# Side-chain choices in a nanobody against a DUF1398 protein

The target is a DUF1398 family protein from Parvibaculum sp., and the binder is a nanobody (VHH).

Target sequence: MDERLVKSAHGMTFPDAVVRLAEAGVTRYTVDLIRFERTLYGSDDETLQDDVAINSMLEVAPRFSEAGVKAALAAVQAGKIDYAEFLRQIMAAGVASYAVFIKGRKIVYTGRDGDALAEPFPGGK

Starting nanobody: QVQLVESGGGLVQAGGSLRLSCAASGFTYPILTTYWYRQAPGKEREWVAAINIVLKVIEYADSVKGRFTISRDNAKNTVYLQMNSLKPEDTAVYYCYVVSRRSYWGQGTQVTVSA

Residues are numbered sequentially along each chain, not by an antibody scheme. The target site combines a loop, from Met57 to Ser65, with an alanine-rich helical surface that also carries Glu85, Arg88 and Gln89. Both chains have a Glu59.

Every structure and outcome here comes from computational prediction, with no laboratory measurement behind it. Each design is compared with the parent sequence, the best one found up to that point.

## 1. Thr34Val

Thr34Val in CDR1 is computed to be neutral. Neither side chain makes steady contact with the target, which may explain why exchanging a hydroxyl for a methyl group matters little. The parent sequence keeps Thr34.

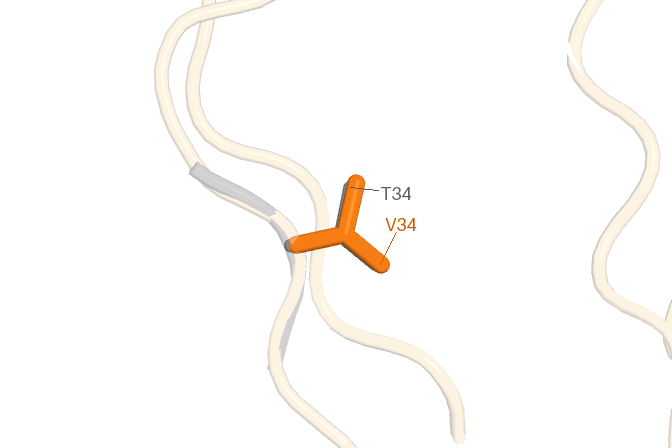
Thr34Val, with the old side chain gray and the new one orange; target residues, blue in close-ups, are too distant to appear here. These views use one predicted model apiece and draw its polar contacts as dashes; some don't hold up in repeat predictions, and the text doesn't count them.

## 2. Val99Ala and Ser103Glu

Val99Ala and Ser103Glu, both in CDR3, are together computed to be unfavorable and are discarded. In the parent, Val99 rests against target Leu58 and Ala92, and Ser103 against target Glu59. The variant cannot be placed reliably. Lost hydrophobic bulk and repulsion between glutamates are both plausible causes.

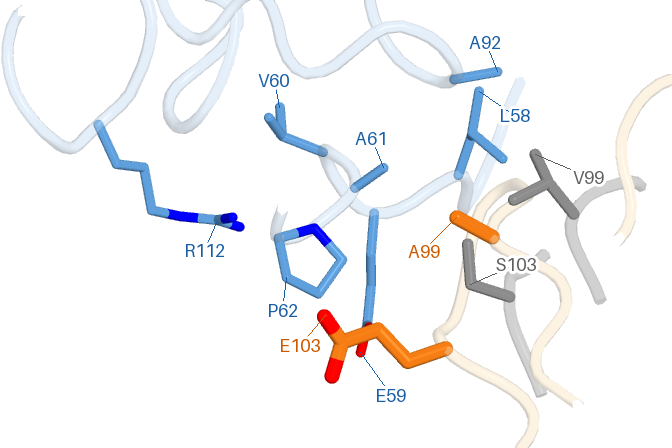
Val99Ala and Ser103Glu overlaid on the parent pose, near target Leu58, Glu59 and Ala92.

## 3. Leu55Tyr and Ser103Thr

Combining Leu55Tyr in CDR2 with Ser103Thr is computed to be unfavorable, so the parent stands. Leu55 normally lies against target Ala71, Ala72 and Gln89. Tyrosine may be too large there, or branched threonine may fit poorly beside target Glu59, but there is no dependable model of the variant complex to check.

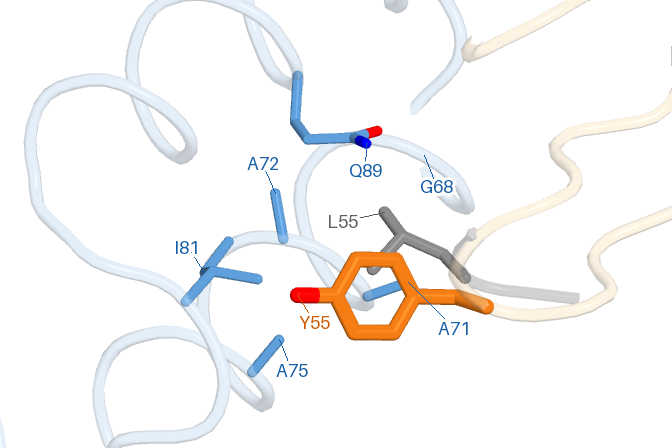
Leu55Tyr overlaid on the parent pose, beside target Ala71, Ala72 and Gln89.

## 4. Val54Thr and Val99Gly

For Val54Thr in CDR2 with Val99Gly, the computed effect is unfavorable, and neither is kept. Val54 only grazes target Gln89, whereas Val99 contacts target Leu58 and Ala92. Glycine removes that side chain and may loosen CDR3, although the variant's position is uncertain and neither replacement is tested alone.

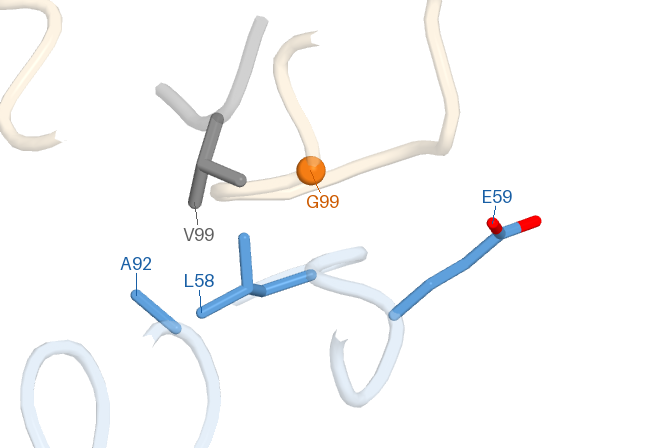
Val99Gly overlaid on the parent pose, with target Leu58, Glu59 and Ala92.

## 5. Tyr35Leu and Arg101Asp

Tyr35Leu in CDR1 and Arg101Asp in CDR3 are jointly computed to be favorable. Tyr35 touches target Ala61 and hydrogen-bonds to the Ala92 backbone; leucine instead lies against target Arg63. Asp101 gives up arginine's hydrogen bond to the target Asn55 backbone but preserves the main-chain pairing with Leu58.

Elsewhere, binder Leu32 gains contact with target Leu58 and Ala92, and Ser103 forms a hydrogen bond to target Glu59. The smaller side chains may let their neighbors settle closer. Both replacements enter the parent sequence.

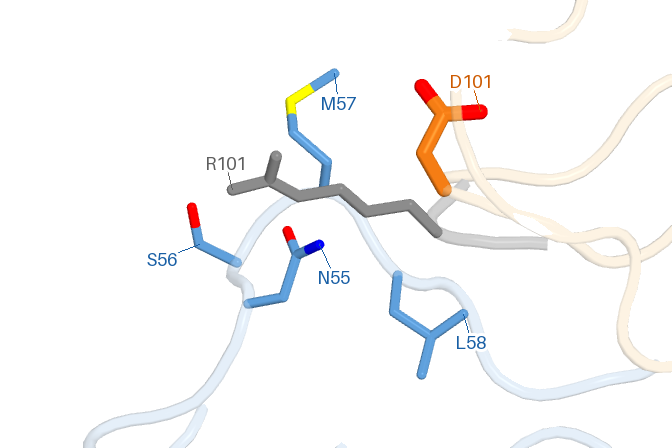
Arg101Asp beside target Asn55, Ser56, Met57 and Leu58.

## 6. Thr33Val and Tyr97Phe

The pairing of Thr33Val in CDR1 with Tyr97Phe in CDR3 is computed to be favorable, and both are carried forward. Position 33 still meets target Ala92 and position 97 still meets target Pro62, while binder Leu32 loses target Leu58. Each replacement removes a hydroxyl near a nonpolar partner, which could make burial less costly. The contacts alone do not explain the gain.

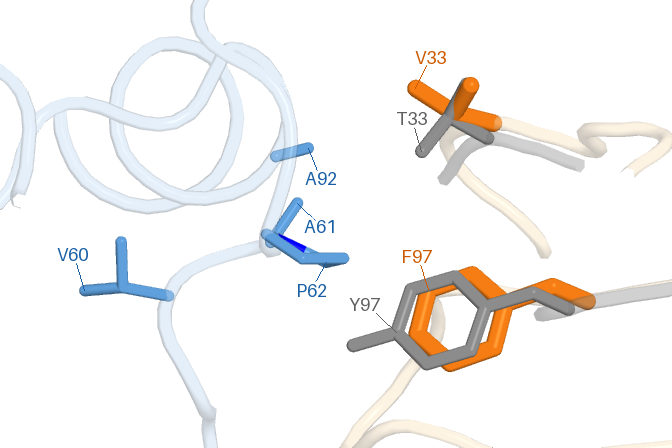
Thr33Val and Tyr97Phe with target Val60, Ala61, Pro62 and Ala92.

## 7. Asn52Gln

Asn52Gln in CDR2 is computed to be favorable and joins the parent sequence. Asparagine hydrogen-bonds to target Gln89. Glutamine keeps that interaction, also bonds to the Gln89 backbone, and touches target Ala92. Its extra methylene probably brings the amide within better reach of the helix.

The surroundings adjust too. Binder Tyr29, Leu32 and Val54 gain contact with target Met57, Leu58 and Gln89, respectively. Leu32 leaves target Arg88, and Val33 and Val99 ease away from target Ala92.

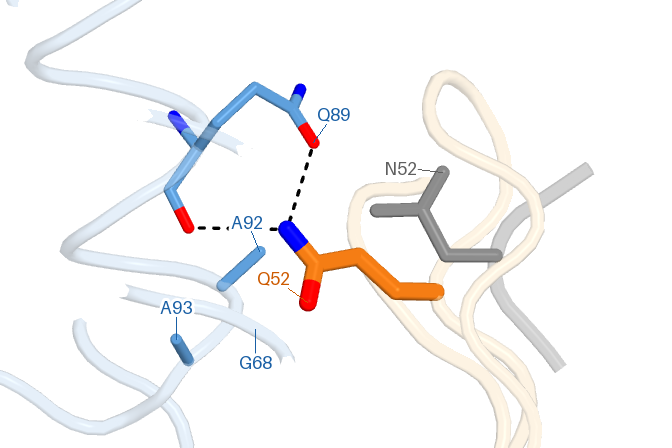
Asn52Gln among target Gly68, Gln89, Ala92 and Ala93.

## 8. Asp101Phe and Ser103Arg

Asp101Phe with Ser103Arg is computed to be strongly unfavorable and is dropped. In the parent, Asp101 now only brushes target residues 57 to 59, while Ser103 hydrogen-bonds to target Glu59 through both backbone and side chain. The variant has no trustworthy placement. Arginine might disrupt serine's close fit despite its complementary charge, or phenylalanine might be poorly accommodated.

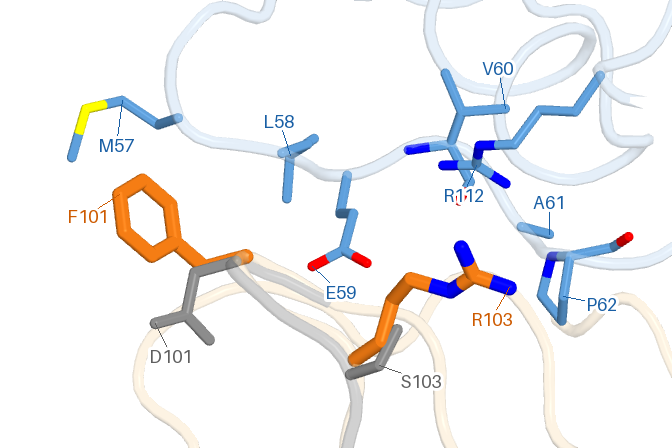
Asp101Phe and Ser103Arg overlaid on the parent pose, along target Met57 to Pro62.

## 9. Leu55Phe

On its own, Leu55Phe is computed to be unfavorable, so Leu55 stays. The ring retains leucine's contacts with target Ala71, Ala72 and Gln89 and adds Ala75. Among other shifts, however, binder Tyr29, Gln52 and Val99 lose their packing against target Met57, Ala92 and Glu59, respectively. Extra bulk on this helical patch may disturb the fit elsewhere.

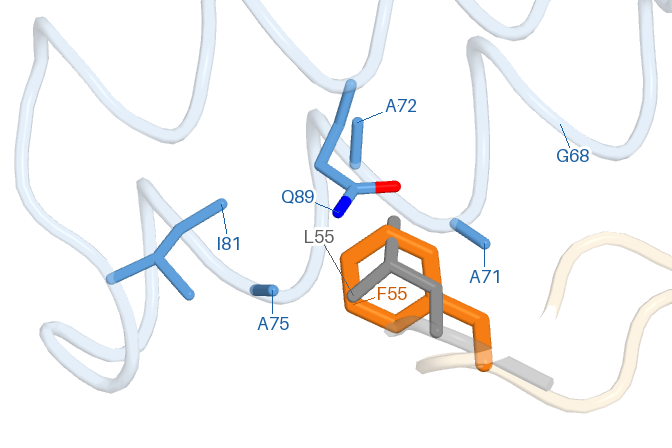
Leu55Phe against target Ala71, Ala72, Ala75 and Gln89.

## 10. Gln52Phe and Ser100Gln

Gln52Phe, together with Ser100Gln in CDR3, is computed to make little difference, leaving the parent unchanged. Phenylalanine loses the hydrogen bonds to target Gln89 but spreads over Ser65, Gly68, Ala92 and Ala93, so packing may compensate. Position 100 keeps its main-chain bond to target Glu59, an interaction either residue can supply.

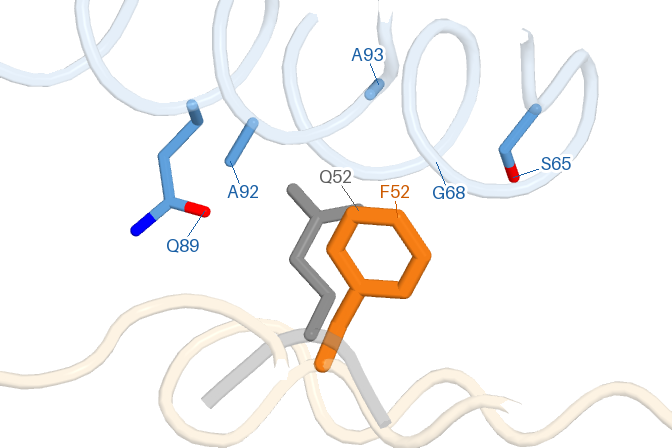
Gln52Phe with target Ser65, Gly68, Gln89, Ala92 and Ala93.

## 11. Gln52Ile and Ser103Tyr

The computed effect of Gln52Ile with Ser103Tyr is strongly unfavorable, and neither is retained. Isoleucine touches target Ala92 but cannot reproduce the bonds to Gln89. Tyr103 merely leans on target Glu59 and hydrogen-bonds instead to target Arg112 and the Val60 backbone.

Binder Ser100 also loses its main-chain bond, and binder Glu59 loses its salt bridge to target Arg63. The new interactions apparently fail to make up for the original polar network.

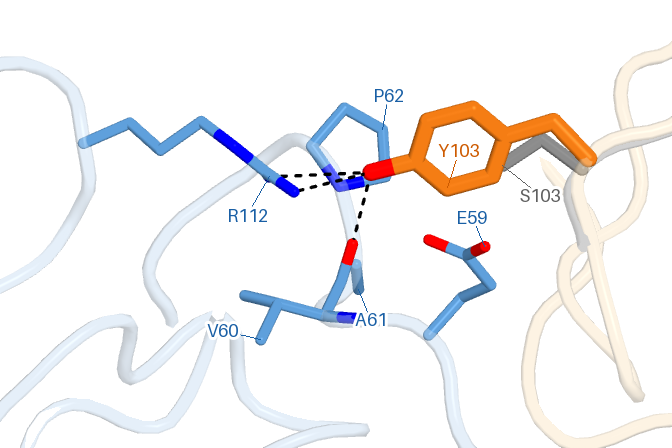
Ser103Tyr near target Glu59, Val60 and Arg112.

## 12. Val33Met

Val33Met is computed to be strongly unfavorable, so valine remains. Valine sits just at the edge of contact with target Ala61 and Ala92, whereas methionine lies against Ala92. Binder Tyr29 and Leu32 gain contact with target Arg88, but Tyr29 leaves target Met57, Leu35 leaves target Arg63, and Gln52 loses its bond to the target Gln89 backbone. The longer side chain may act as a wedge.

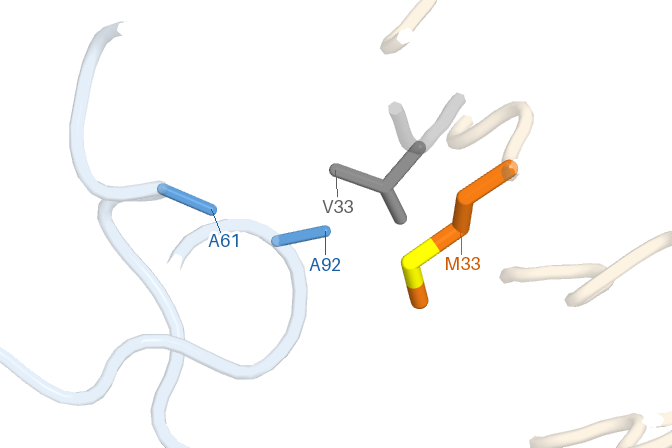
Val33Met facing target Ala61 and Ala92.

## 13. Leu32His and Asp101His

Leu32His in CDR1 plus Asp101His is computed to be unfavorable by a wide margin and is set aside. In the parent, Leu32 covers target Leu58 and Ala92, while Asp101 is peripheral. Polar histidine may suit that hydrophobic patch poorly, but the variant's placement is unreliable and either replacement could contribute.

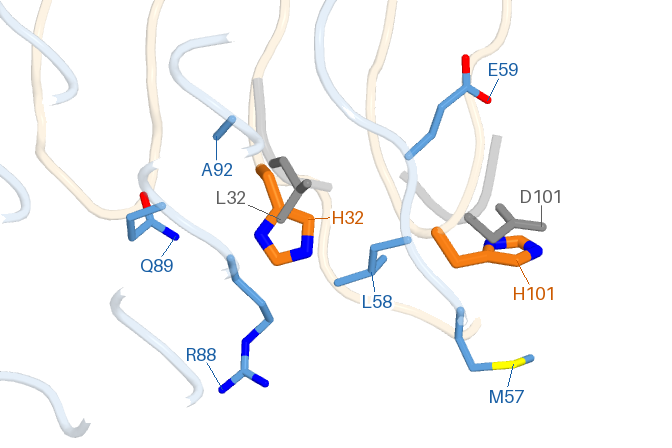
Leu32His and Asp101His overlaid on the parent pose, near target Met57, Leu58 and Ala92.

## 14. Val99Thr

Val99Thr is computed to be essentially neutral, and the parent keeps valine. Both residues contact target Glu59 and Ala61, and binder Leu35 additionally reaches target Pro62 in the variant. Threonine shares valine's branched shape, suggesting that some polarity is tolerated here when size is preserved.

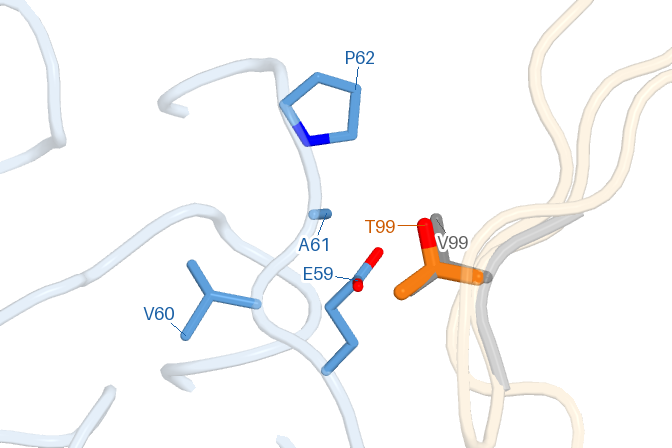
Val99Thr beside target Glu59, Val60, Ala61 and Pro62.

## 15. Leu35Trp and Val54Thr

Together, Leu35Trp and Val54Thr are computed to be strongly unfavorable and are not adopted. Tryptophan touches target Ala61 as well as Arg63, and Thr54 exchanges packing against target Gln89 for a hydrogen bond. The nanobody shifts: Tyr29 moves from target Met57 to Glu85 and Arg88, and Leu32 loses target Leu58 and Ala92. The bulky indole may drive this movement, though its effect is not isolated.

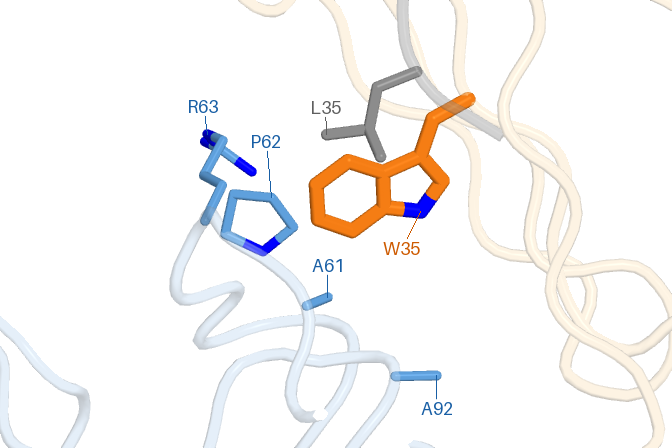
Leu35Trp with target Ala61, Pro62, Arg63 and Ala92.

## 16. Glu59Pro

Glu59Pro in the binder's CDR2 is computed to be strongly unfavorable, and glutamate is kept. It forms a salt bridge with target Arg63 and a hydrogen bond with target Ser65. Proline's side chain can provide neither and may also distort the backbone. Either effect could explain why the variant finds no convincing position on the target.

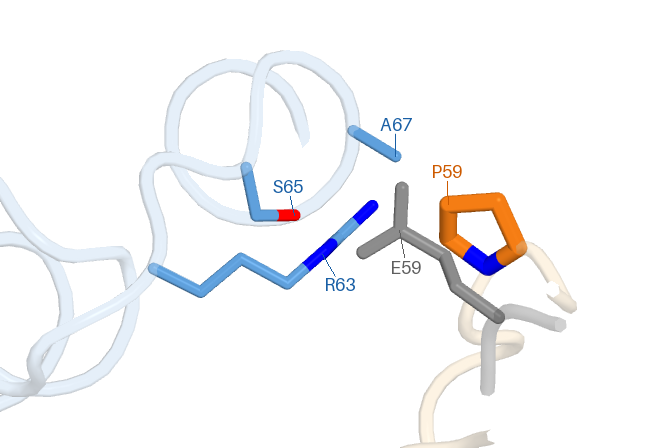
Binder Glu59Pro overlaid on the parent pose, near target Arg63, Ser65 and Ala67.

## What the predictions favor

The best sequence overall is design 7, which carries Thr33Val, Tyr35Leu, Asn52Gln, Tyr97Phe and Arg101Asp. It is computed to be far more favorable than the starting nanobody, and its interface is predicted with confidence.

Final nanobody: QVQLVESGGGLVQAGGSLRLSCAASGFTYPILVTLWYRQAPGKEREWVAAIQIVLKVIEYADSVKGRFTISRDNAKNTVYLQMNSLKPEDTAVYYCFVVSDRSYWGQGTQVTVSA

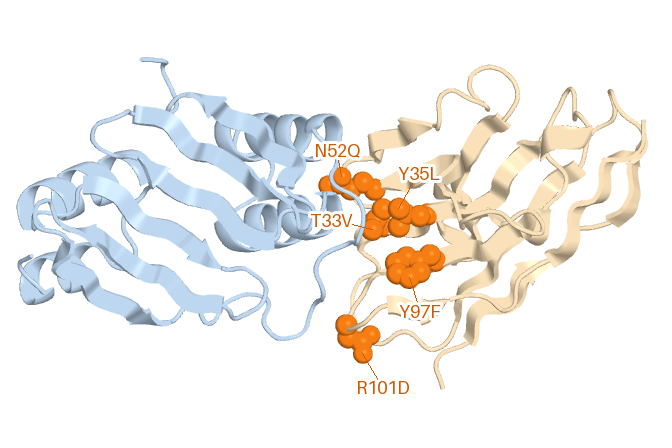
The final complex, with the target pale blue, the binder pale orange and side chains that differ from the start as orange spheres.

Along the target loop, the predictions favor a polar network: binder Glu59 engages target Arg63 and Ser65, while Ser103 and the backbone at position 100 hold target Glu59. Nonpolar contacts flank it, with Leu32 on target Leu58 and Ala92, Leu35 and framework Trp47 on target Arg63, and Phe97 on target Pro62. Binder position 99 accepts a small branched residue, either valine or threonine.

Against the helices, they favor glutamine at binder position 52 to reach target Gln89, although phenylalanine is tolerated alongside Ser100Gln. Modest aliphatic side chains, Val33 and Leu55, suit the alanine-rich surface.

The clearest binder replacements to avoid are methionine at 33, phenylalanine at 55 and proline at 59. Shrinking Val99, replacing Ser103, or introducing His32 or Trp35 also looks unfavorable, but only on the evidence of paired replacements. At this site, a larger side chain that gains contact locally is often predicted to cost interactions elsewhere.